# Minibinder designs against an AsnC family transcriptional regulator

Target, an AsnC family transcriptional regulator: MALDNLSRILLSELVEDGRASHIKLAERIGLSATAVARRQRALEEEGVIVGYHARLSQKVLGLGVTVIIRLALNSQSEDALSAFEKAVAKCPSVLRCFLMSGEDDYLLTVVARDVEDFEHVHKTQLSRLPHVARIQSSFALRQVIERPVLPPLQSGEGRHGQADRERRTPRQMT

Starting binder: EKIDHIFNFSLPKDSEKEFRFLGAKFLYKNGELKLLSDEKYIDDDYEYSAEKIDDKGTFTLRAKQR

The two are predicted to dock like this:
Amino acid sequence: MALDNLSRILLSELVEDGRASHIKLAERIGLSATAVARRQRALEEEGVIVGYHARLSQKVLGLGVTVIIRLALNSQSEDALSAFEKAVAKCPSVLRCFLMSGEDDYLLTVVARDVEDFEHVHKTQLSRLPHVARIQSSFALRQVIERPVLPPLQSGEGRHGQADRERRTPRQMT
Amino acid sequence: EKIDHIFNFSLPKDSEKEFRFLGAKFLYKNGELKLLSDEKYIDDDYEYSAEKIDDKGTFTLRAKQR
């Protein structure tokens, strides 16, 4: 599962432009379009690329509040966690849900148009979740960073040792 | 059976807004939050309190289900 440098570059280009054609990617990377297509498909089949999605503007869509929610359940049994997770999956306003270490059991991210809309989401979606003992909602004041996952950096140092013998001759052309 | 609700709000200091939350009515003005329904618990299922956390317009609302 190690990524080679060409795959890392390909992934970095796709993170910046998921609609890039194989021809455009080939020009940027120095491969044929066919080789790009094969590599991209391999990354998809291996699960390195899990999908392609539009990124939408909360501002343009009028979704003016983001709320971070910490939930504590009154039971941590496997049945209680499973019931909660099945129910939260049906909440359309919940964008993320993490099972957390520490005092609180879950962390959710919710978006809404405004405070009044969030009150409706809270009443109709969050307060109906099973086994909930405490809901702590914190309104995010500002989104400072939103960044896609990037491929791990790996310098050429991991490859240089075995390939260096051909480059040791002093081939001075410049 | 009883859910403890804690809400951490921050609103701009220069904003003024009247709103409902969990059946209670509030006024935010001049960096202060006031519960407008002070004589009766509007929603018999909840008991409300509010506390100003800082001078930056942050406050906590707590609602406990009876």
């Amino acid at each position: 599962m190690a990524l080679d440098n060409l795959s890392r570059i390909l992934l970095s280009e796709l993170v910046e432009d998921g609609r890039a054609s194989h021809i455009k990617l080939a020009e940027r990377i120095g491969l044929s379009a066919t080789a790009v297509a094969r590599r991209q498909r391999a990354l998809e089949e291996e699960g390195v690329i899990v999908g392609y999605h539009a990124r939408l503007s909360q501002k343009v869509l009028g979704l003016g509040v983001t709320v971070i929610i910490r939930l504590a359940l009154n039971s941590q049994s496997e049945d209680a966690l499973s019931a909660f997770e099945k129910a939260v999956a049906k909440c359309p306003s919940v964008l993320r849900c993490f099972l957390m270490s520490g005092e609180d059991d879950y962390l959710l991210t919710v978006v809404a148009r405004d405070v009044e809309d969030f009150e409706h989401v809270h009443k109709t979606q969050l307060s109906r979740l099973p086994h909930v003992a405490r809901i702590q909602s914190s309104f995010a004041l500002r989104q400072v960073i939103e960044r896609p996952v990037l491929p791990p950096l790996q310098s050429g140092e991991g490859r240089h040792g075995q390939a260096d013998r051909e480059r040791r001759t002093p081939r001075q052309m410049t | 059976e009883k859910i403890d609700h804690i809400f951490n709000f921050s609103l701009p200091k220069d904003s003024e807004k009247e709103f409902r939350f969990l059946g209670a009515k509030f006024l935010y003005k001049n960096g202060e939050l006031k519960l407008l329904s002070d004589e009766k618990y509007i929603d018999d299922d909840y008991e409300y309190s509010a506390e100003k956390i800082d001078d930056k317009g942050t406050f906590t609302l707590r609602a406990k289900q009876r």

All structures and binding changes here are computed predictions, not laboratory measurements.

## The binder's first strand and loop position 22

Design 1. The I3F variant is a weaker predicted binder than the start, which remains the reference, meaning the best design so far. Position 3 lies in the binder's first strand. Neither sequence is placed reliably on the target, so contacts cannot explain the cost of the larger ring.

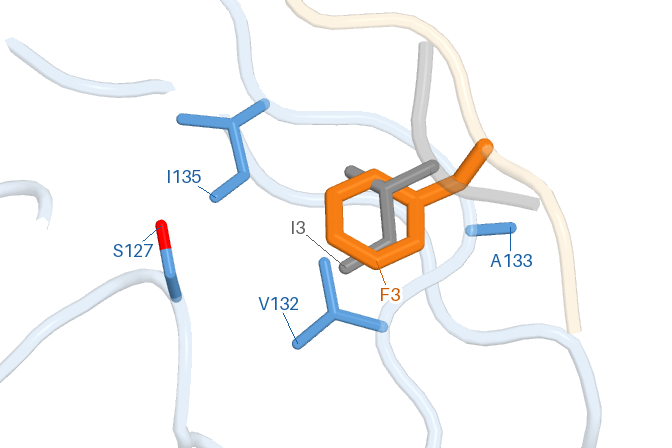
I3F near target S127, V132, A133 and I135, with the old side chain gray, the new one orange and target residues blue. Dashes in these pictures mark polar contacts in a single prediction; the text follows the consensus of the predictions, so the two can differ.

Design 2. Following I6S/N8S/F9L/S10M, all in the first strand, the complex shows impaired predicted binding. There is still no dependable binding geometry to interpret, and the mutations are dropped.

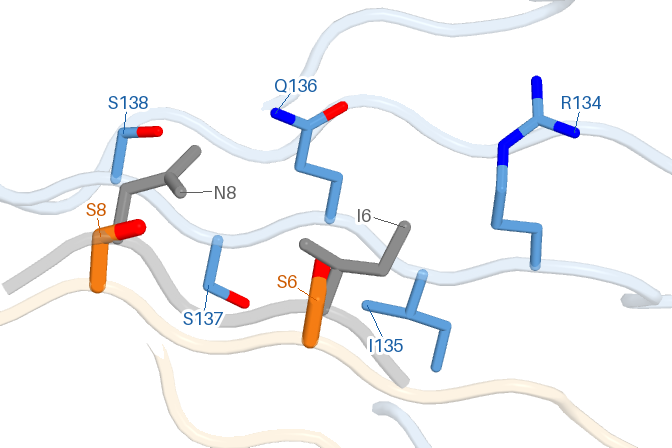
I6S and N8S beside target R134 through S138.

Design 3. With L22F, the modelled association seems to improve. The binder now takes a defined position, with this loop phenylalanine against E119 and H122 of a target helix. The ring may offer that helix a broader surface than leucine does. L22F enters the reference.

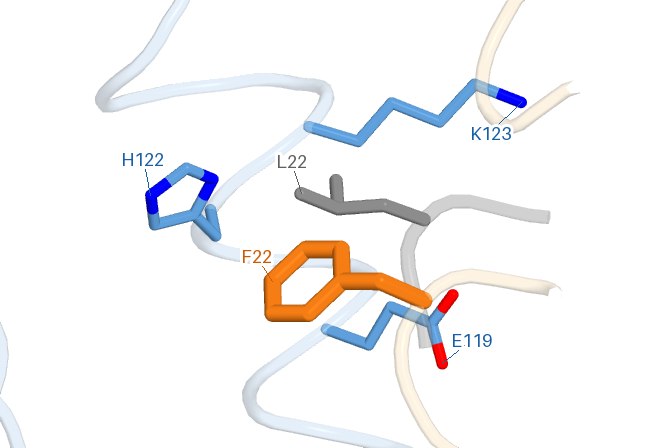
L22F with target E119, H122 and K123.

## Along the target's strand and helix

Design 4. The I6Q/N8E/S10F/Y41H variant is predicted to bind more weakly than the reference. In the reference, binder I6 and N8 make backbone hydrogen bonds to target I135, S137 and F139, pairing the strands as in a β-sheet. Binder S10 rests on target L141, and binder loop residue Y41 hydrogen-bonds to target H122. The variant has no reliable placement, and no single mutation can be blamed.

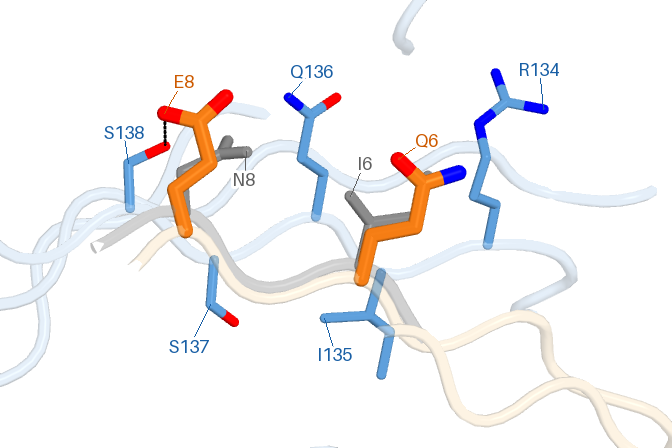
N8E and I6Q along target R134 through S138.

Design 5. Following E1Q/F7L/S10F/F22V, the complex shows improved predicted binding. At the binder's N-terminus, Q1 hydrogen-bonds to the backbone of target S127, L129, H131 and V132, whereas E1 has no lasting contact. An amide can donate hydrogen bonds that a carboxylate cannot, which may outweigh losses elsewhere.

Binder position 7 gives up target F118 and H122, keeps S137 and adds F139. Binder V22 only grazes target H122, and F10 stays on target L141. All four mutations carry forward, their separate effects unresolved.

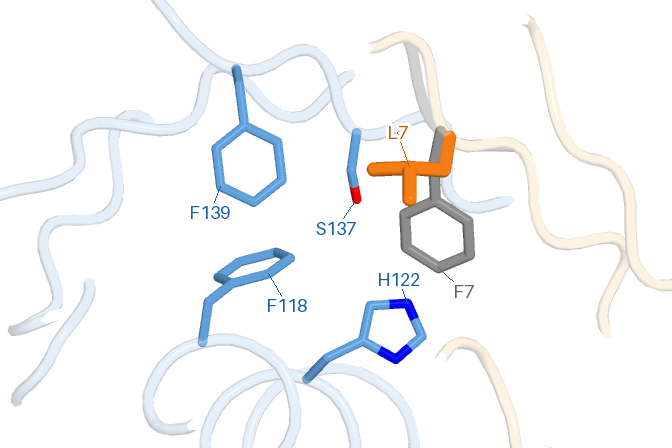
F7L among target F118, H122, S137 and F139.

Design 6. With I3Y/D4M/I6L/F10W, the modelled association seems to deteriorate. Strand pairing survives, and binder positions 4, 6 and 10 keep their partners. Binder Y3 still lies against target V132 and I135 but loses S127, a small difference that may not explain the whole decline.

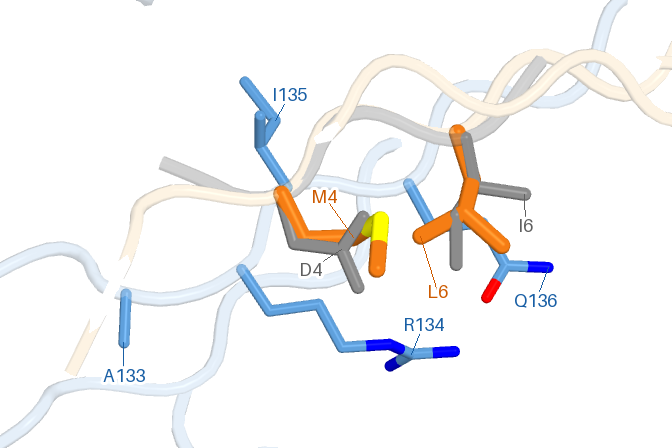
I6L and D4M beside target A133 through Q136.

## The binder's N-terminus and nearby contacts

Design 7. The Q1S/I3L/D4E/I42N variant is a far weaker predicted binder than the reference, and its position on the target becomes uncertain. Serine may be too short for the hydrogen bonds of binder Q1, while I42N puts a polar group where the binder's loop leans on target K123. The conservative changes at positions 3 and 4 could also contribute.

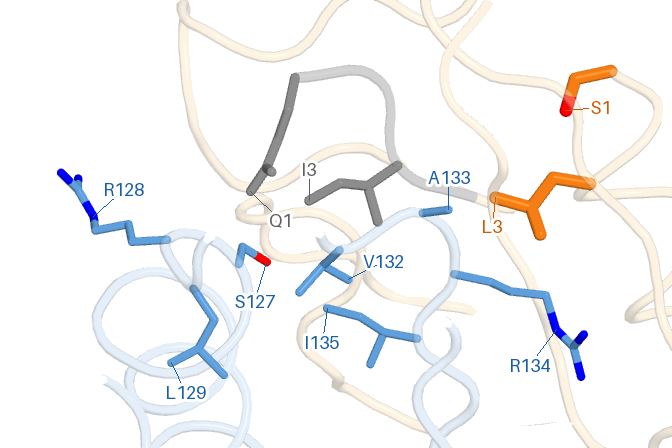
Q1S and I3L, laid onto the earlier design's pose, near target S127, L129, V132 and I135.

Design 8. Following Q1L/I3N/I6H/Y41H, predicted binding is severely impaired, and no dependable complex emerges. Leucine cannot supply the side-chain hydrogen bonds of binder Q1, and both strand isoleucines become polar. Histidine may also fall short of target H122 and S127, the hydrogen-bond partners of binder Y41.

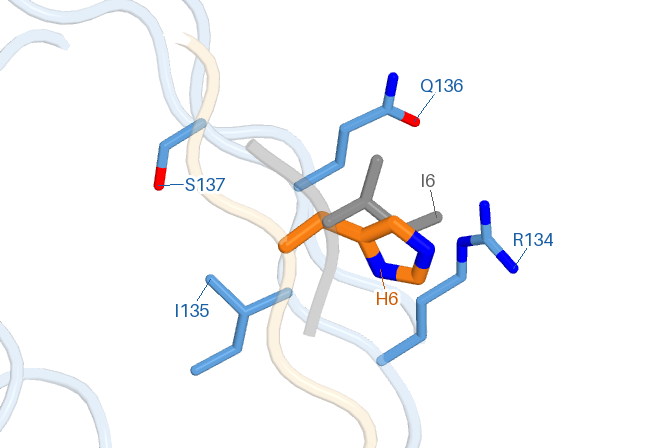
I6H opposite target R134 through S137.

Design 9. With Q1S/R20S/D45E/F59W, the computed association seems to weaken. The binder stays in place, but S1 merely brushes target N74 and V132, without the glutamine's hydrogen bonds, and binder I3 loses target S127. Binder position 20 remains marginal and positions 45 and 59 make no lasting contact, so Q1S is the likeliest cause, though it is not isolated.

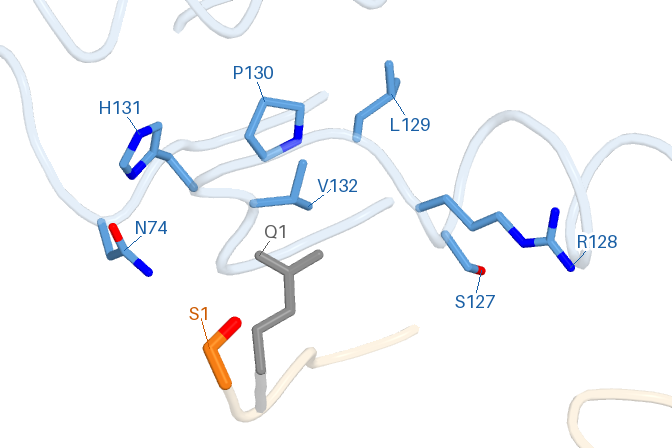
Q1S with target N74 and S127 through V132.

Design 10. The K2D/I3V/I6T/F19I variant is expected to bind far more weakly than the reference, and it cannot be placed with confidence. In the reference, binder K2 and F19 touch the target only lightly, while I3 and I6 sit against its strand. Trimming both isoleucines may remove useful surface, and F19I could disturb the binder's own fold.

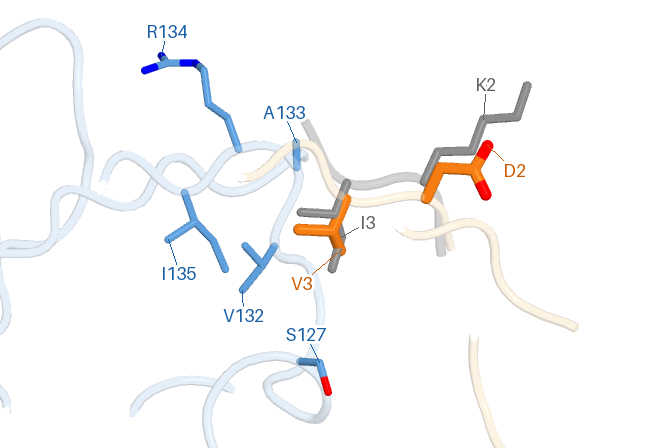
I3V and K2D near target S127 and V132 through I135.

## First-strand side chains and loop positions 41 and 42

Design 11. Following L7M/N8L, the complex shows impaired predicted binding. Binder M7 adds contact with target F118. Binder L8 keeps the backbone pairing but loses the asparagine's hydrogen bond to target S138, suggesting that a polar partner suits this serine better.

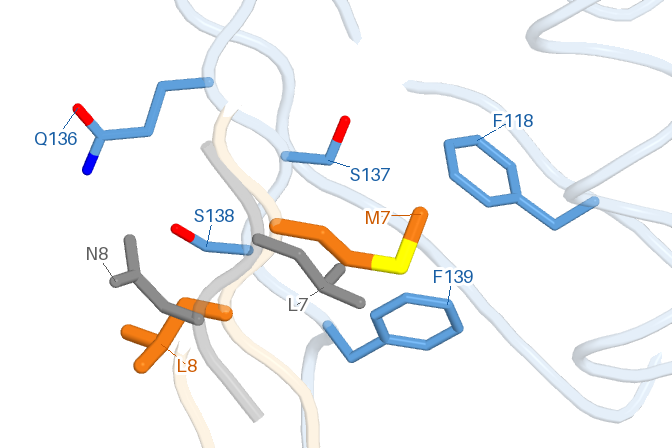
N8L and L7M with target F118 and Q136 through F139.

Design 12. With I3K/R20N, the modelled association seems to hold. Binder K3 trades the isoleucine's packing for a hydrogen bond to the backbone of target S127, and N20, in the binder's second strand, gains one to target E119. Binder H5 loses its bond to target H122 but meets I135. These exchanges may cancel out, and the reference is unchanged.

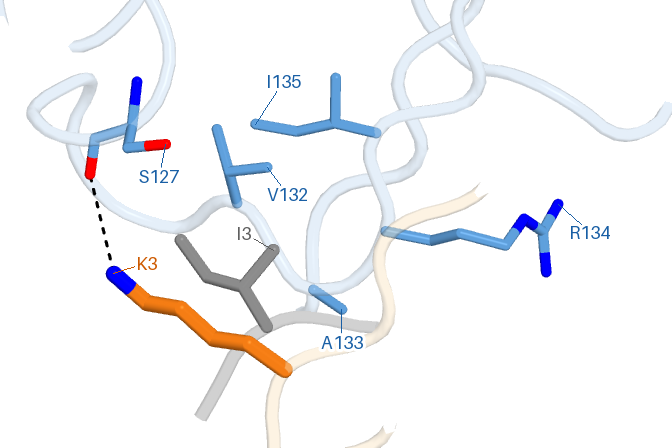
I3K near target S127 and V132 through I135.

Design 13. The F9L/I42L variant, set against the reference, is a stronger predicted binder. Binder L42 keeps target K123 and extends to S127 and R128, while L9 makes a glancing contact with target F139. Leucine's different branching may fit the loop more closely to the target helix. Both mutations are kept.

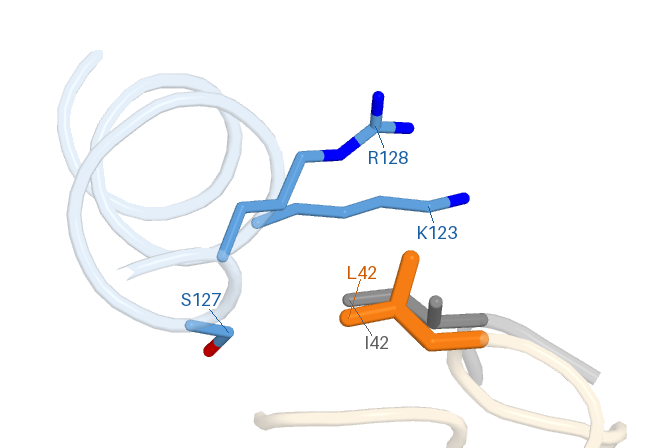
I42L with target K123, S127 and R128.

Design 14. Following I6L/N8H, computed binding is impaired. Strand pairing persists, but binder H8 hydrogen-bonds to target Q136 instead of S138. Farther away, binder L42 loses target S127 and R128, so the strand mutations may shift how the whole binder sits.

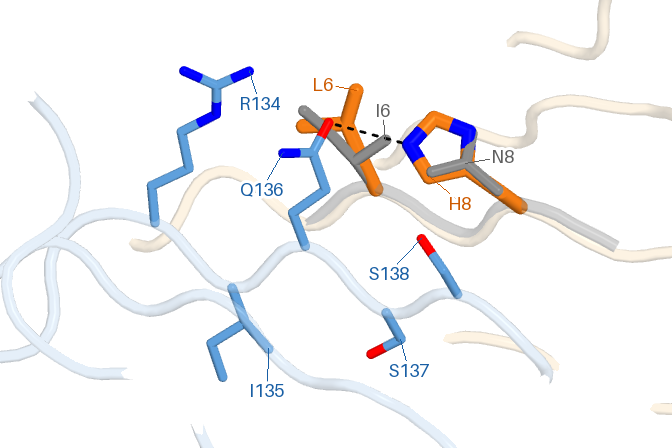
N8H and I6L along target R134 through S138.

Design 15. With D4E/L7F, the predicted association seems to improve. Binder E4, like D4, pairs with the target backbone and lies against target R134, whose positive charge suits an acid. The restored F7 reaches target F118 and H122 as well as S137 and F139, plausibly filling an aromatic patch between helix and strand. Binder L9 also settles onto target F139, although Q1 loses target H131 and I3 loses target I135. Both mutations join the reference.

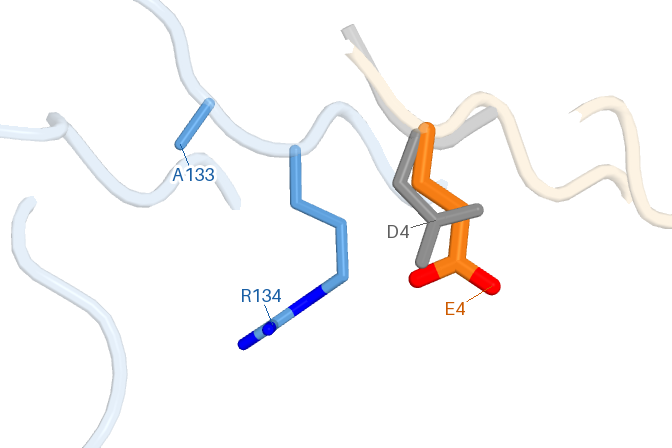
D4E beside target A133 and R134.

## The ends of the paired strand and surrounding positions

Design 16. The F10P/N30D/E47D/T58N variant is a stronger predicted binder than the reference. Binder P10 meets target F139 as well as L141. It lies just beyond the paired stretch, where proline's missing backbone NH probably costs little. Binder N58 skims target L141, while D30 and D47 have no lasting contact.

Elsewhere, binder Q1 gains target N74 and L9 gains target V115, while Y41 and L42 lose some of their hold on target K123. All four mutations carry forward, with no way to divide the credit.

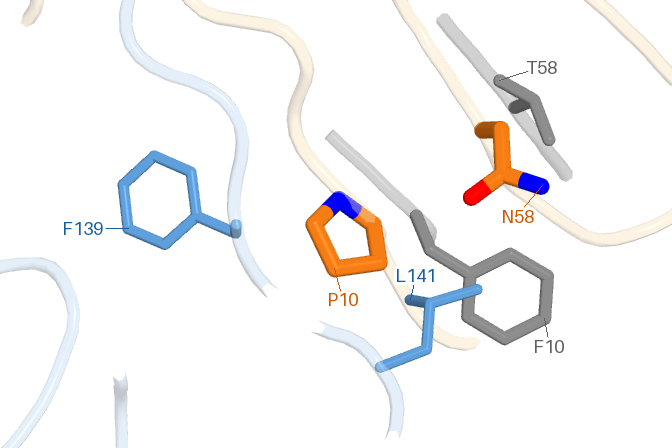
F10P and T58N with target F139 and L141.

Design 17. Following I3K/D45P, the complex shows greatly impaired predicted binding. Binder K3 again bonds to the backbone of target S127, but Y41 loses its hydrogen bonds to target H122 and S127 and its contact with K123. I3K is tolerated in design 12, albeit in another background, so suspicion falls on P45. It makes no lasting target contact, but may distort the binder's fifth strand and the nearby Y41 loop.

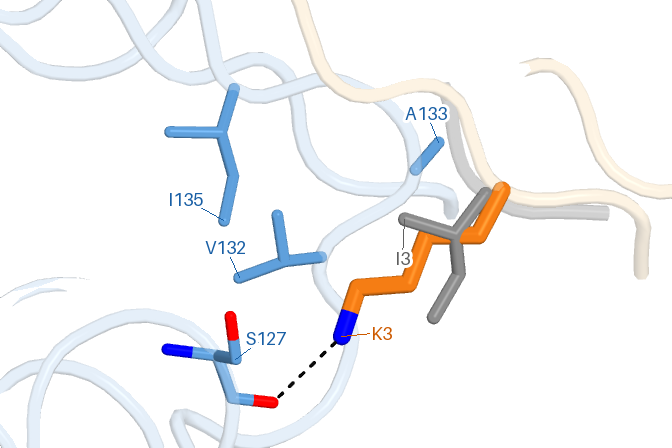
I3K with target S127, V132, A133 and I135.

Design 18. With D43G/R62Y, the modelled association seems to deteriorate. Neither binder position, in a loop and the sixth strand respectively, engages the target steadily. Yet binder L9 loses target V115 and L42 loses target R128, suggesting an indirect effect, perhaps from a loop loosened by glycine.

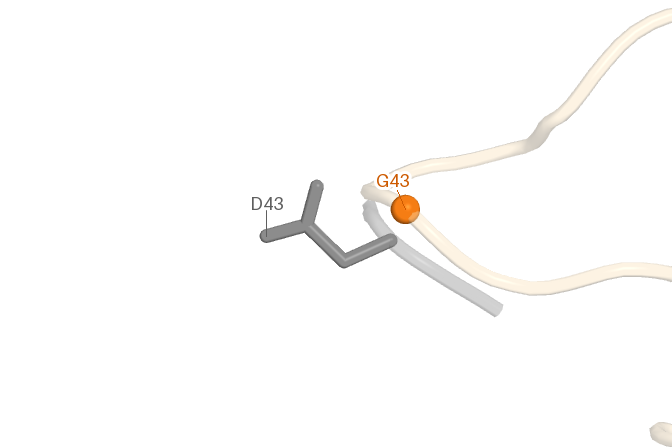
D43G, with no target residue close enough to be drawn.

Design 19. The E4R/I6S/F7V/V22F variant is a far weaker predicted binder than the reference, with no trustworthy placement. Binder R4 would bring a positive charge beside target R134, while S6 and V7 shrink side chains central to the interface. Phenylalanine at position 22, helpful in design 3, does not rescue this combination.

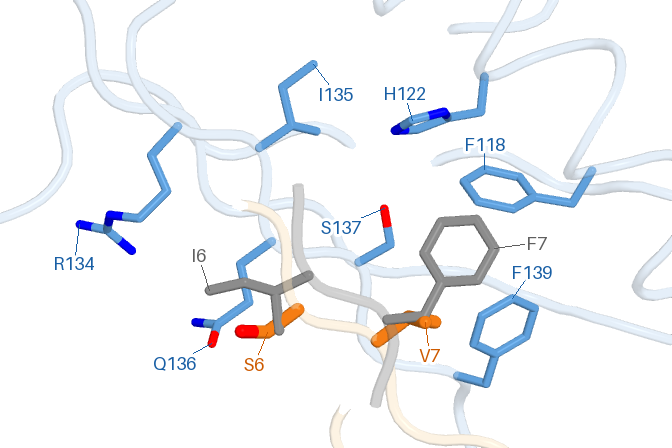
I6S and F7V, laid onto the earlier design's pose, near target F118, H122, R134, Q136 and F139.

## The whole interface

The best design overall is design 16, predicted to bind far better than the start and with a confidently modelled interface. It carries E1Q/D4E/F9L/S10P/L22V/N30D/I42L/E47D/T58N.

Final binder: QKIEHIFNLPLPKDSEKEFRFVGAKFLYKDGELKLLSDEKYLDDDYDYSAEKIDDKGNFTLRAKQR

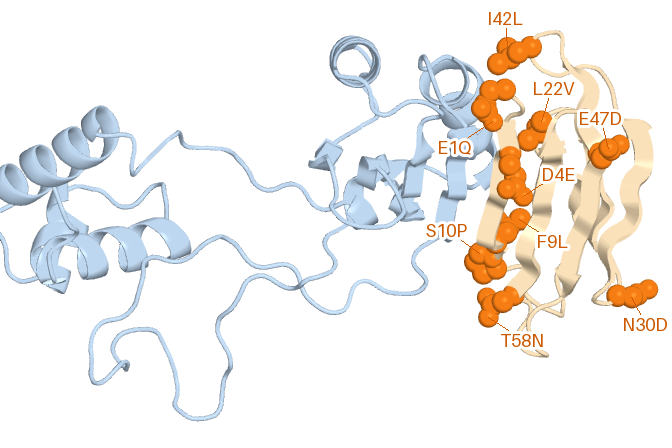
The final complex, with the target pale blue, the binder pale orange and side chains that differ from the start as orange spheres.

The predictions favor a binder strand whose positions 4, 6 and 8 pair with the target backbone from A133 to F139. Along it, they favor an acid at 4 beside target R134, isoleucine at 6 over target R134 and Q136, and asparagine at 8 for target S138. Binder H5 bonds to target H122, while the nonpolar F7, L9 and P10 together cover target V115, F118, F139 and L141.

Around that strand, the favored residues are glutamine at binder position 1, a hydrogen-bonding tyrosine at 41 for target H122 and S127, and leucine at 42 against target S127 and R128. Binder R20 adds contact with target E119.

Most of these preferences are inferred from combined mutations. Within that limit, the predictions argue against replacing binder I6, N8 or Y41, putting an aromatic ring at 3, removing the amide at 1, or introducing glycine or proline just after the Y41 and L42 contacts.